# Antibody Fv substitutions against a DUF1330 protein

The target is a DUF1330 domain-containing protein from Bacteroidota.

Target sequence: MIYITQLIYVIAGQEEIFHQFEDIAIPTILKYNGRLTLRIRPTEESIIEKNIEKPYEIHLVEFNSQEDFDNFKQDEERKKFLHLKEKSIQSSILIQGTKL

Starting Fv, numbered sequentially along each chain: VH: QVQLVESGGGVVRPGRSLRLSCAASGFTYGNAANNWVRQAPGKGLEWVAYIRDSHGPKYYRDSVKGRFTISRDDSKNTLYLQMNSLRTEDTAVYYCARRYFVGDPETRRFVYKTVWGLGTTVTVSS VL: DIVMTQSPLSLSVTPGEPASISCRSSQSLELGPGLNGLDWYLQKPGHSPQLLIYLASTRASGVPDRFSGSGSGTEYTLKISRVEAEDVGVYYCMQNAQARPTFGQGTKLEIK

Modelled complex:
């Protein structure tokens, strides 16, 4: 079981392009035995303490195996939309791990 | 099967308000695009407003900006359009519409879905 | 806002013959290489609109293969290879390349 946490920073004004990328990227997770277990749009109100910039969205994702995650990254239909990611995502922090 | 049902239309005088509702059944929520689209009698389709989720940005056609407010109650699967300061040119059938992609792990393909309601009629006349 | 202009606005077709509808946009609808944010809808008499084509050229689920879409940039075409009686209605192009989508004026298709 592979656990993914992603903190996503979107280029100001490009939020709709990011959501267009999500239209493809989120369903692609299911195609490879993955699950989006949590999707948060943080607000200033919801943050008690921070030492990093507030991400636009936080995703928690699970895959059954490393192979499933590797296959997800190589999905041919998702690849057609990667330029939407490039136009909309300023940066991200991706943490891959296992649950103890 | 996904269904959208609009309600809240009626006959009102100019300057008054109406609130349209669009109840959804039978589908998942998180990645859909939610729209209000209107059609004046004998005329074509005209987009009105758009929202992704209750915390996302809201978009409006210029002629309704400042008068109409789109919103969403994610817990009730319901989309709203608050229409204030109504004008005669707002007379139309109002449709709610959703679009989204669905992944299929068996075929490893996407399916693009759109769903439209049957519409609710708004008439603004003196 | 992006202006969408359809041509022709009315079309009368003999059953079994092809039909073609053009849509021009005031700005490019390209989202990226090979991706164009243009949809085609059909509104049959007395019904809500239904999706035919999305991303300029991809047929929606359940749409017969006699419907095809093409084009890029500012020029798009919907083709029907053999018109059938059930194809009667008003056809709309719609751009969703921006957060504020816009429709063409519509093309009424009739059987002759």

All structures and binding effects here are computed, and none has been tested experimentally.

## Heavy-chain Arg52→His

The predicted consequence of heavy-chain Arg52→His is greatly weakened binding. In the starting design, which is our baseline, Arg52 forms salt bridges with target Glu16 and Asp23 and rests against target His19. Histidine is shorter and mostly neutral, so it probably cannot span those acids, though the variant gives no reliable pose to inspect. Arg52 stays.

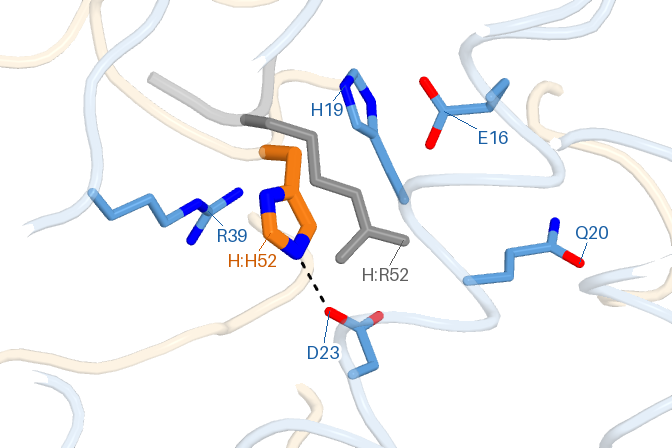
Heavy-chain Arg52→His, with the old side chain gray, the new one orange, and target residues including Glu16, His19 and Asp23 blue. Here and below, any dashes link polar atoms that lie close in one sampled model; the description keeps to bonds found in a majority of the models.

## Heavy-chain Gly56→Asp + light-chain Leu55→Met

Swapped into the baseline, heavy-chain Gly56→Asp + light-chain Leu55→Met severely impairs predicted binding. Gly56 only grazes target Arg41, while Leu55 makes hydrophobic contact with target Phe81. The variant cannot be placed with confidence. Losing glycine's backbone freedom or leucine's branched shape could be responsible, and neither substitution is kept.

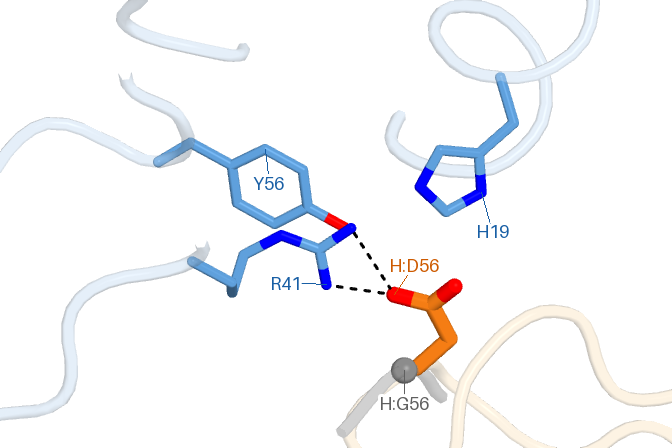
Heavy-chain Gly56→Asp with target His19, Arg41 and Tyr56.

## Light-chain Gly32→Ala

Light-chain Gly32→Ala makes essentially no difference to predicted binding. Glycine's backbone hydrogen bond to target His83 gives way to alanine packing against the same residue. Elsewhere, heavy-chain Asn31 gains a hydrogen bond to target His19, and heavy-chain Arg108 leaves target Tyr32. These trades seem to cancel, and the baseline keeps Gly32.

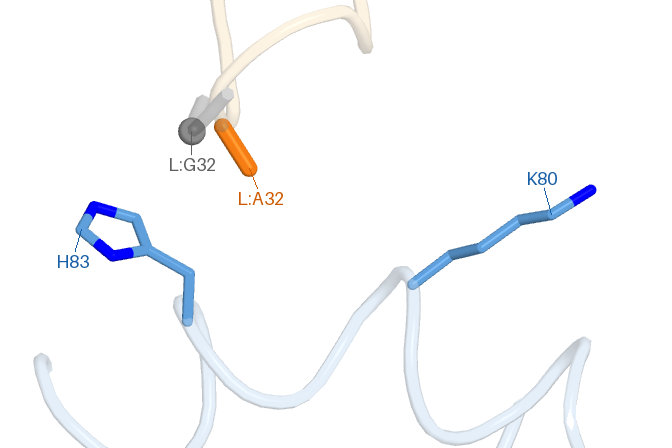
Light-chain Gly32→Ala with target Lys80 and His83.

## Heavy-chain Arg52→Phe + Arg109→Ser

If the heavy chain acquires Arg52→Phe + Arg109→Ser, the complex is expected to be far less stable. No dependable pose emerges, but phenylalanine cannot reproduce the salt bridges to target Glu16 and Asp23. Arg109 only skims target Lys31 and Glu77, so position 52 is the likelier cause, although the pair cannot prove it. Both arginines stay.

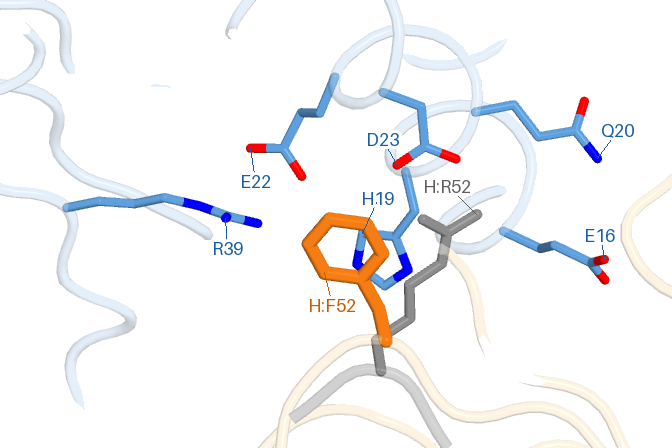
Heavy-chain Arg52→Phe with target residues including Glu16, His19 and Asp23.

## Light-chain Gly32→His

In the light-chain Gly32→His variant, predicted recognition of the target is poorer. The pose is too uncertain to tell whether the backbone hydrogen bond to target His83 survives. Since alanine is tolerated, the trouble may be the larger, polar ring more than the loss of glycine. The baseline is unchanged.

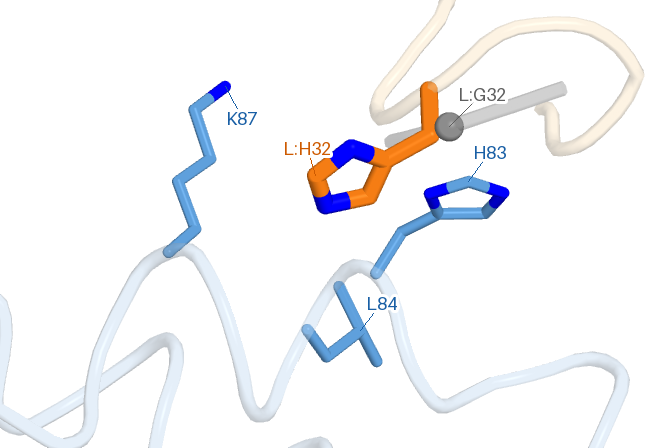
Light-chain Gly32→His with target His83, Leu84 and Lys87.

## Light-chain Gly32→Tyr + Leu55→Phe

The computed consequence of light-chain Gly32→Tyr + Leu55→Phe is weakened binding. Tyr32 lies against target His83 but lacks the backbone hydrogen bond, and Phe55 does not keep leucine's contact with target Phe81. Heavy-chain Pro105 also loses target Lys31. Either ring may be too bulky for its site, and neither is carried forward.

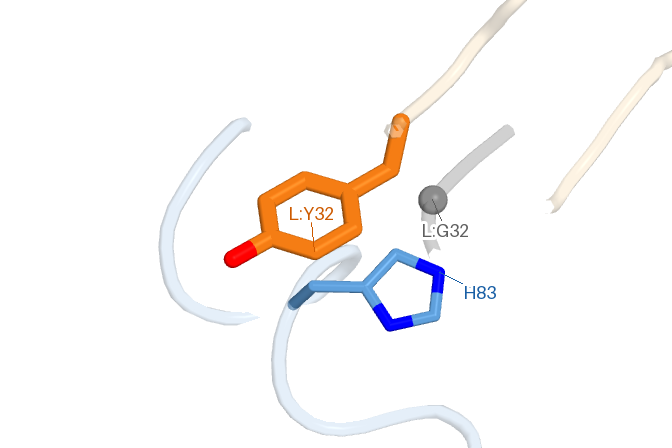
Light-chain Gly32→Tyr with target His83.

## Heavy-chain Gly30→Tyr

Introduced into the baseline, heavy-chain Gly30→Tyr hardly alters modeled binding. Glycine's backbone hydrogen-bonds to target Arg39, whereas tyrosine merely brushes that residue. This suggests that the CDR-H1 bond is dispensable and that the ring finds little to grip. Gly30 stays.

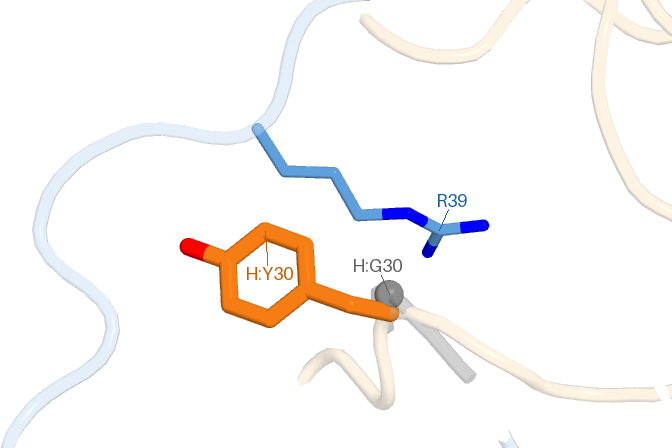
Heavy-chain Gly30→Tyr with target Arg39.

## Light-chain Gly37→Phe

Light-chain Gly37→Phe makes predicted binding stronger. Glycine at this CDR-L1 position has no consistent target contact, but phenylalanine reaches target Gln20 and Leu84. The ring plausibly fills empty space against these helical residues and buries nonpolar surface.

Light-chain Leu31 also gains contact with target Leu84, and heavy-chain Arg108 replaces heavy-chain Pro105 in packing against target Lys31. This variant becomes the baseline.

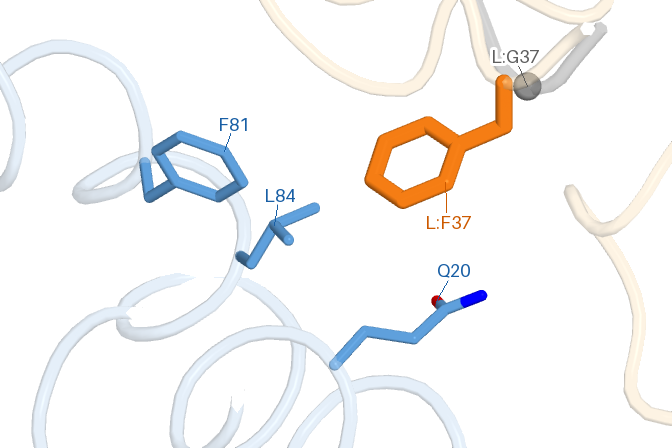
Light-chain Gly37→Phe with target Gln20, Phe81 and Leu84.

## Heavy-chain Phe110→Leu

Assuming the heavy chain takes on Phe110→Leu, the complex is predicted to be more stable. In the current baseline, this CDR-H3 phenylalanine sits against target Pro27 and Thr28. Leucine contacts target Ile24, Pro27 and Glu77 and adds a backbone hydrogen bond to Glu77.

The smaller side chain may let the loop settle closer while still covering the hydrophobic patch. Although heavy-chain Arg108 loses its packing with target Lys31, Leu110 joins the baseline.

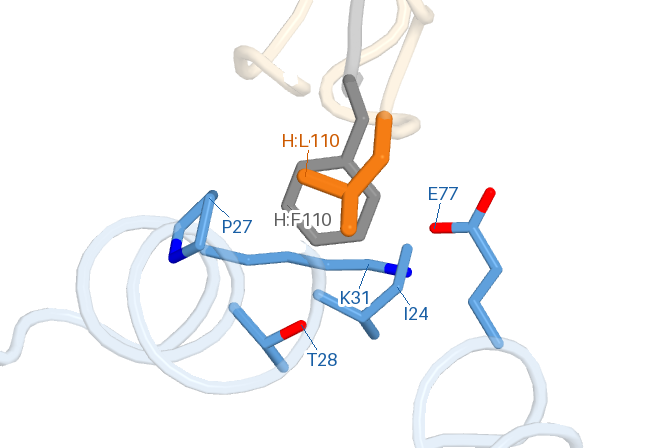
Heavy-chain Phe110→Leu with target Ile24, Pro27, Thr28, Lys31 and Glu77.

## Heavy-chain Gly56→Met + light-chain Phe37→Asn

With heavy-chain Gly56→Met + light-chain Phe37→Asn, modeled recognition of the target is poorer. Methionine, like glycine, scarcely reaches target Arg41. Phe37 in this baseline touches target Gln20, Phe81 and Leu84, and the small, polar asparagine holds none of them.

Heavy-chain Phe101 gains contact with target Pro27, and heavy-chain Pro105 and Arg108 with target Lys31, apparently without compensating. The missing ring is the simplest explanation, though methionine may contribute. Both substitutions are dropped.

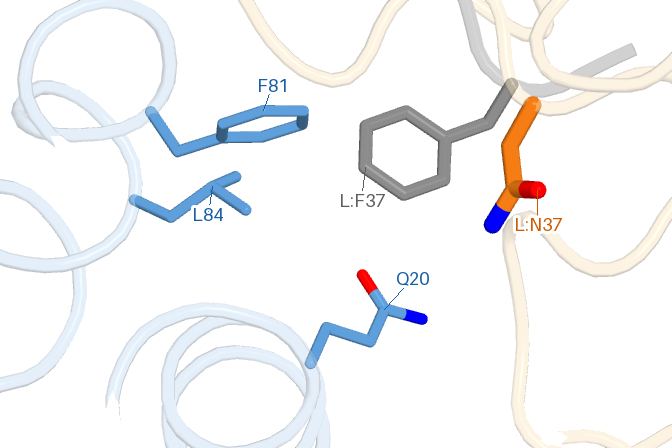
Light-chain Phe37→Asn with target Gln20, Phe81 and Leu84.

## Heavy-chain Tyr50→Phe

Heavy-chain Tyr50→Phe leaves predicted binding about the same. Removing the hydroxyl costs a hydrogen bond to target Glu16, but the ring still leans on that residue. The bond seems to add little, perhaps because heavy-chain Arg52 already pairs with the carboxylate. The baseline keeps Tyr50.

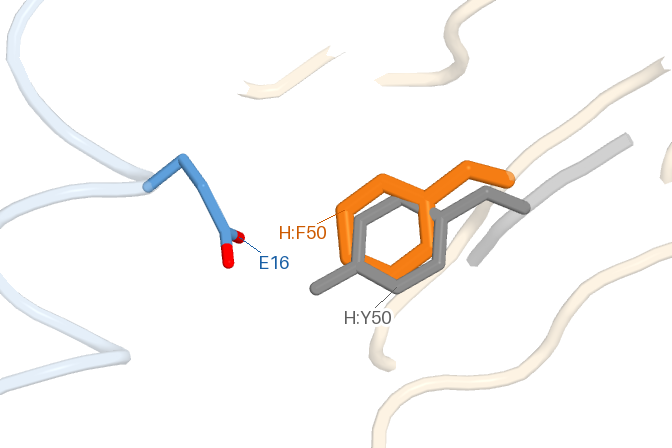
Heavy-chain Tyr50→Phe with target Glu16.

## Heavy-chain Phe101→Val + light-chain Pro101→Arg

The expected result of heavy-chain Phe101→Val + light-chain Pro101→Arg is strengthened binding. In CDR-H3, valine keeps phenylalanine's contacts with target Asp23 and Ile24 and adds target Pro27. In CDR-L3, proline makes no lasting target contact, whereas the long, positive arginine forms a salt bridge with target Glu16.

Heavy-chain Tyr112 also comes against target Ile24. On the cost side, light-chain Leu35 loses target Leu84, and heavy-chain Arg109 approaches the like-charged target Lys80. The new bridge and the rearranged packing could each help, but their contributions cannot be separated. Both substitutions enter the baseline.

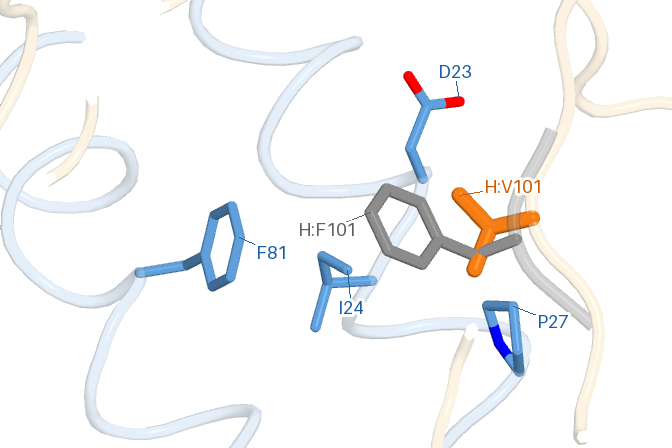
Heavy-chain Phe101→Val with target Asp23, Ile24, Pro27 and Phe81.

## Heavy-chain Arg108→Gly + Arg109→Thr

Placed in the baseline, heavy-chain Arg108→Gly + Arg109→Thr does not appreciably alter computed binding. Position 108 makes only glancing contact with target Lys31 and Glu77 as either residue. Thr109 removes the positive charge near target Lys80 and just grazes target Glu77. Relieving that repulsion brings no evident net gain, possibly because solvent already screens it. The arginines remain.

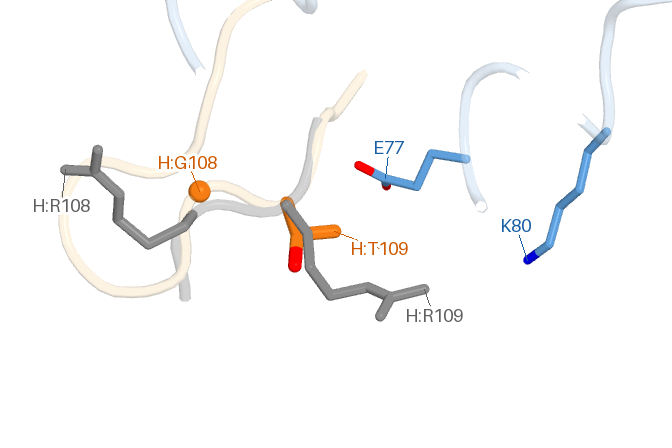
Heavy-chain Arg108→Gly + Arg109→Thr with target Glu77 and Lys80.

## Heavy-chain Tyr50→Lys + Arg52→Tyr

If the heavy chain carries Tyr50→Lys + Arg52→Tyr, the complex is predicted to be about as stable as before. Lys50 replaces tyrosine's hydrogen bond and packing at target Glu16 with a salt bridge. Tyr52 gives up arginine's bridges to target Glu16 and Asp23, but hydrogen-bonds to Glu16 and lies against it and target His19. Heavy-chain Asn31 gains contact with target Glu22.

So Arg52 is replaceable in this setting. Lys50 and light-chain Arg101 may supply positive charge that the earlier Arg52 variants lack, and tyrosine's hydroxyl may also help. The baseline retains Tyr50 and Arg52.

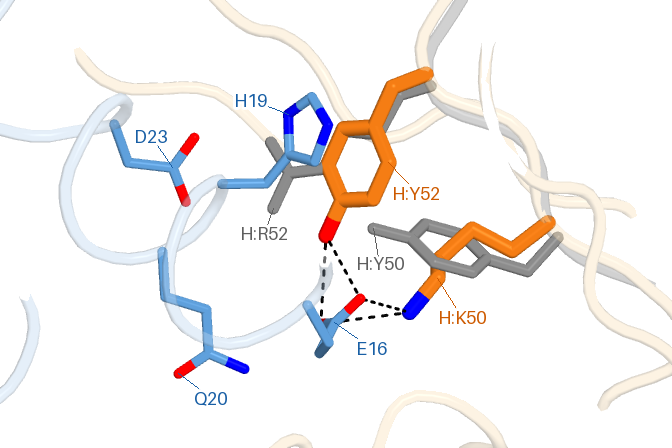
Heavy-chain Tyr50→Lys + Arg52→Tyr with target Glu16, His19, Gln20 and Asp23.

## Heavy-chain Tyr112→Phe + light-chain Phe37→Tyr

In the heavy-chain Tyr112→Phe + light-chain Phe37→Tyr variant, predicted recognition is intact. Phe112 still meets target Ile24, while Tyr37 keeps target Gln20 but not Leu84. Heavy-chain Val101 loses target Ile24, and heavy-chain Arg108 gains target Lys31. The rings appear to matter more than their hydroxyls, although offsetting effects are possible. Neither substitution is kept.

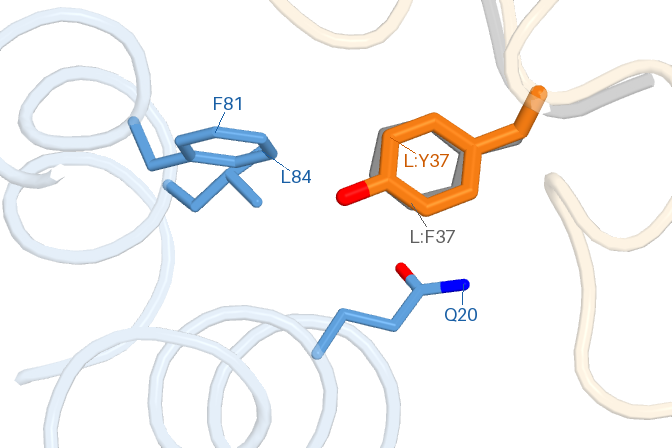
Light-chain Phe37→Tyr with target Gln20, Phe81 and Leu84.

## The resulting design and what this target favors

The best design combines heavy-chain Phe101→Val + Phe110→Leu with light-chain Gly37→Phe + Pro101→Arg. It is predicted to bind far better than the start, with a confidently modeled interface.

Final Fv: VH: QVQLVESGGGVVRPGRSLRLSCAASGFTYGNAANNWVRQAPGKGLEWVAYIRDSHGPKYYRDSVKGRFTISRDDSKNTLYLQMNSLRTEDTAVYYCARRYVVGDPETRRLVYKTVWGLGTTVTVSS VL: DIVMTQSPLSLSVTPGEPASISCRSSQSLELGPGLNFLDWYLQKPGHSPQLLIYLASTRASGVPDRFSGSGSGTEYTLKISRVEAEDVGVYYCMQNAQARRTFGQGTKLEIK

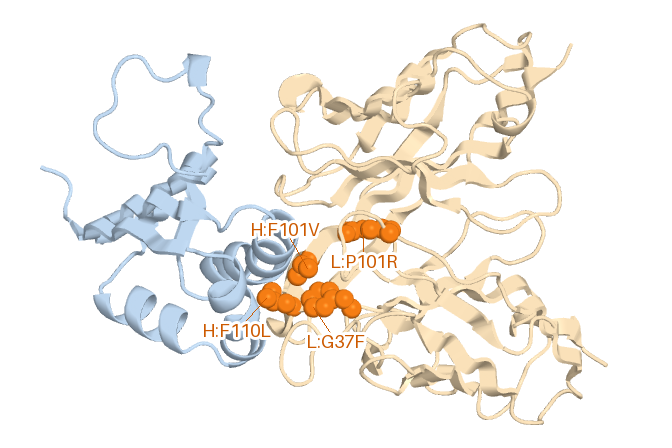
The whole final complex, with the target pale blue, the Fv pale orange, and side chains that differ from the start as orange spheres.

The predictions favor positive charge facing target Glu16 and Asp23. Heavy-chain Arg52 spans both, and light-chain Arg101 joins it at Glu16. Next door, heavy-chain Asp53 pairs with target Arg41.

They also favor well-fitted nonpolar side chains against the helices. That means an aromatic ring at light-chain 37, by target Gln20 and Leu84, and leucine over phenylalanine at heavy-chain 110, by target Ile24, Pro27 and Glu77. Heavy-chain Val101 and a ring at heavy-chain 112 complete the packing around target Ile24. The heavy-chain Tyr50 hydroxyl and Arg108 and Arg109 side chains look optional.

The models argue against removing heavy-chain Arg52 without other positive charge near target Glu16, putting a bulky residue at light-chain 32, or giving up the ring at light-chain 37. Heavy-chain Gly56 and light-chain Leu55 are safest left alone, though that evidence comes only from paired substitutions.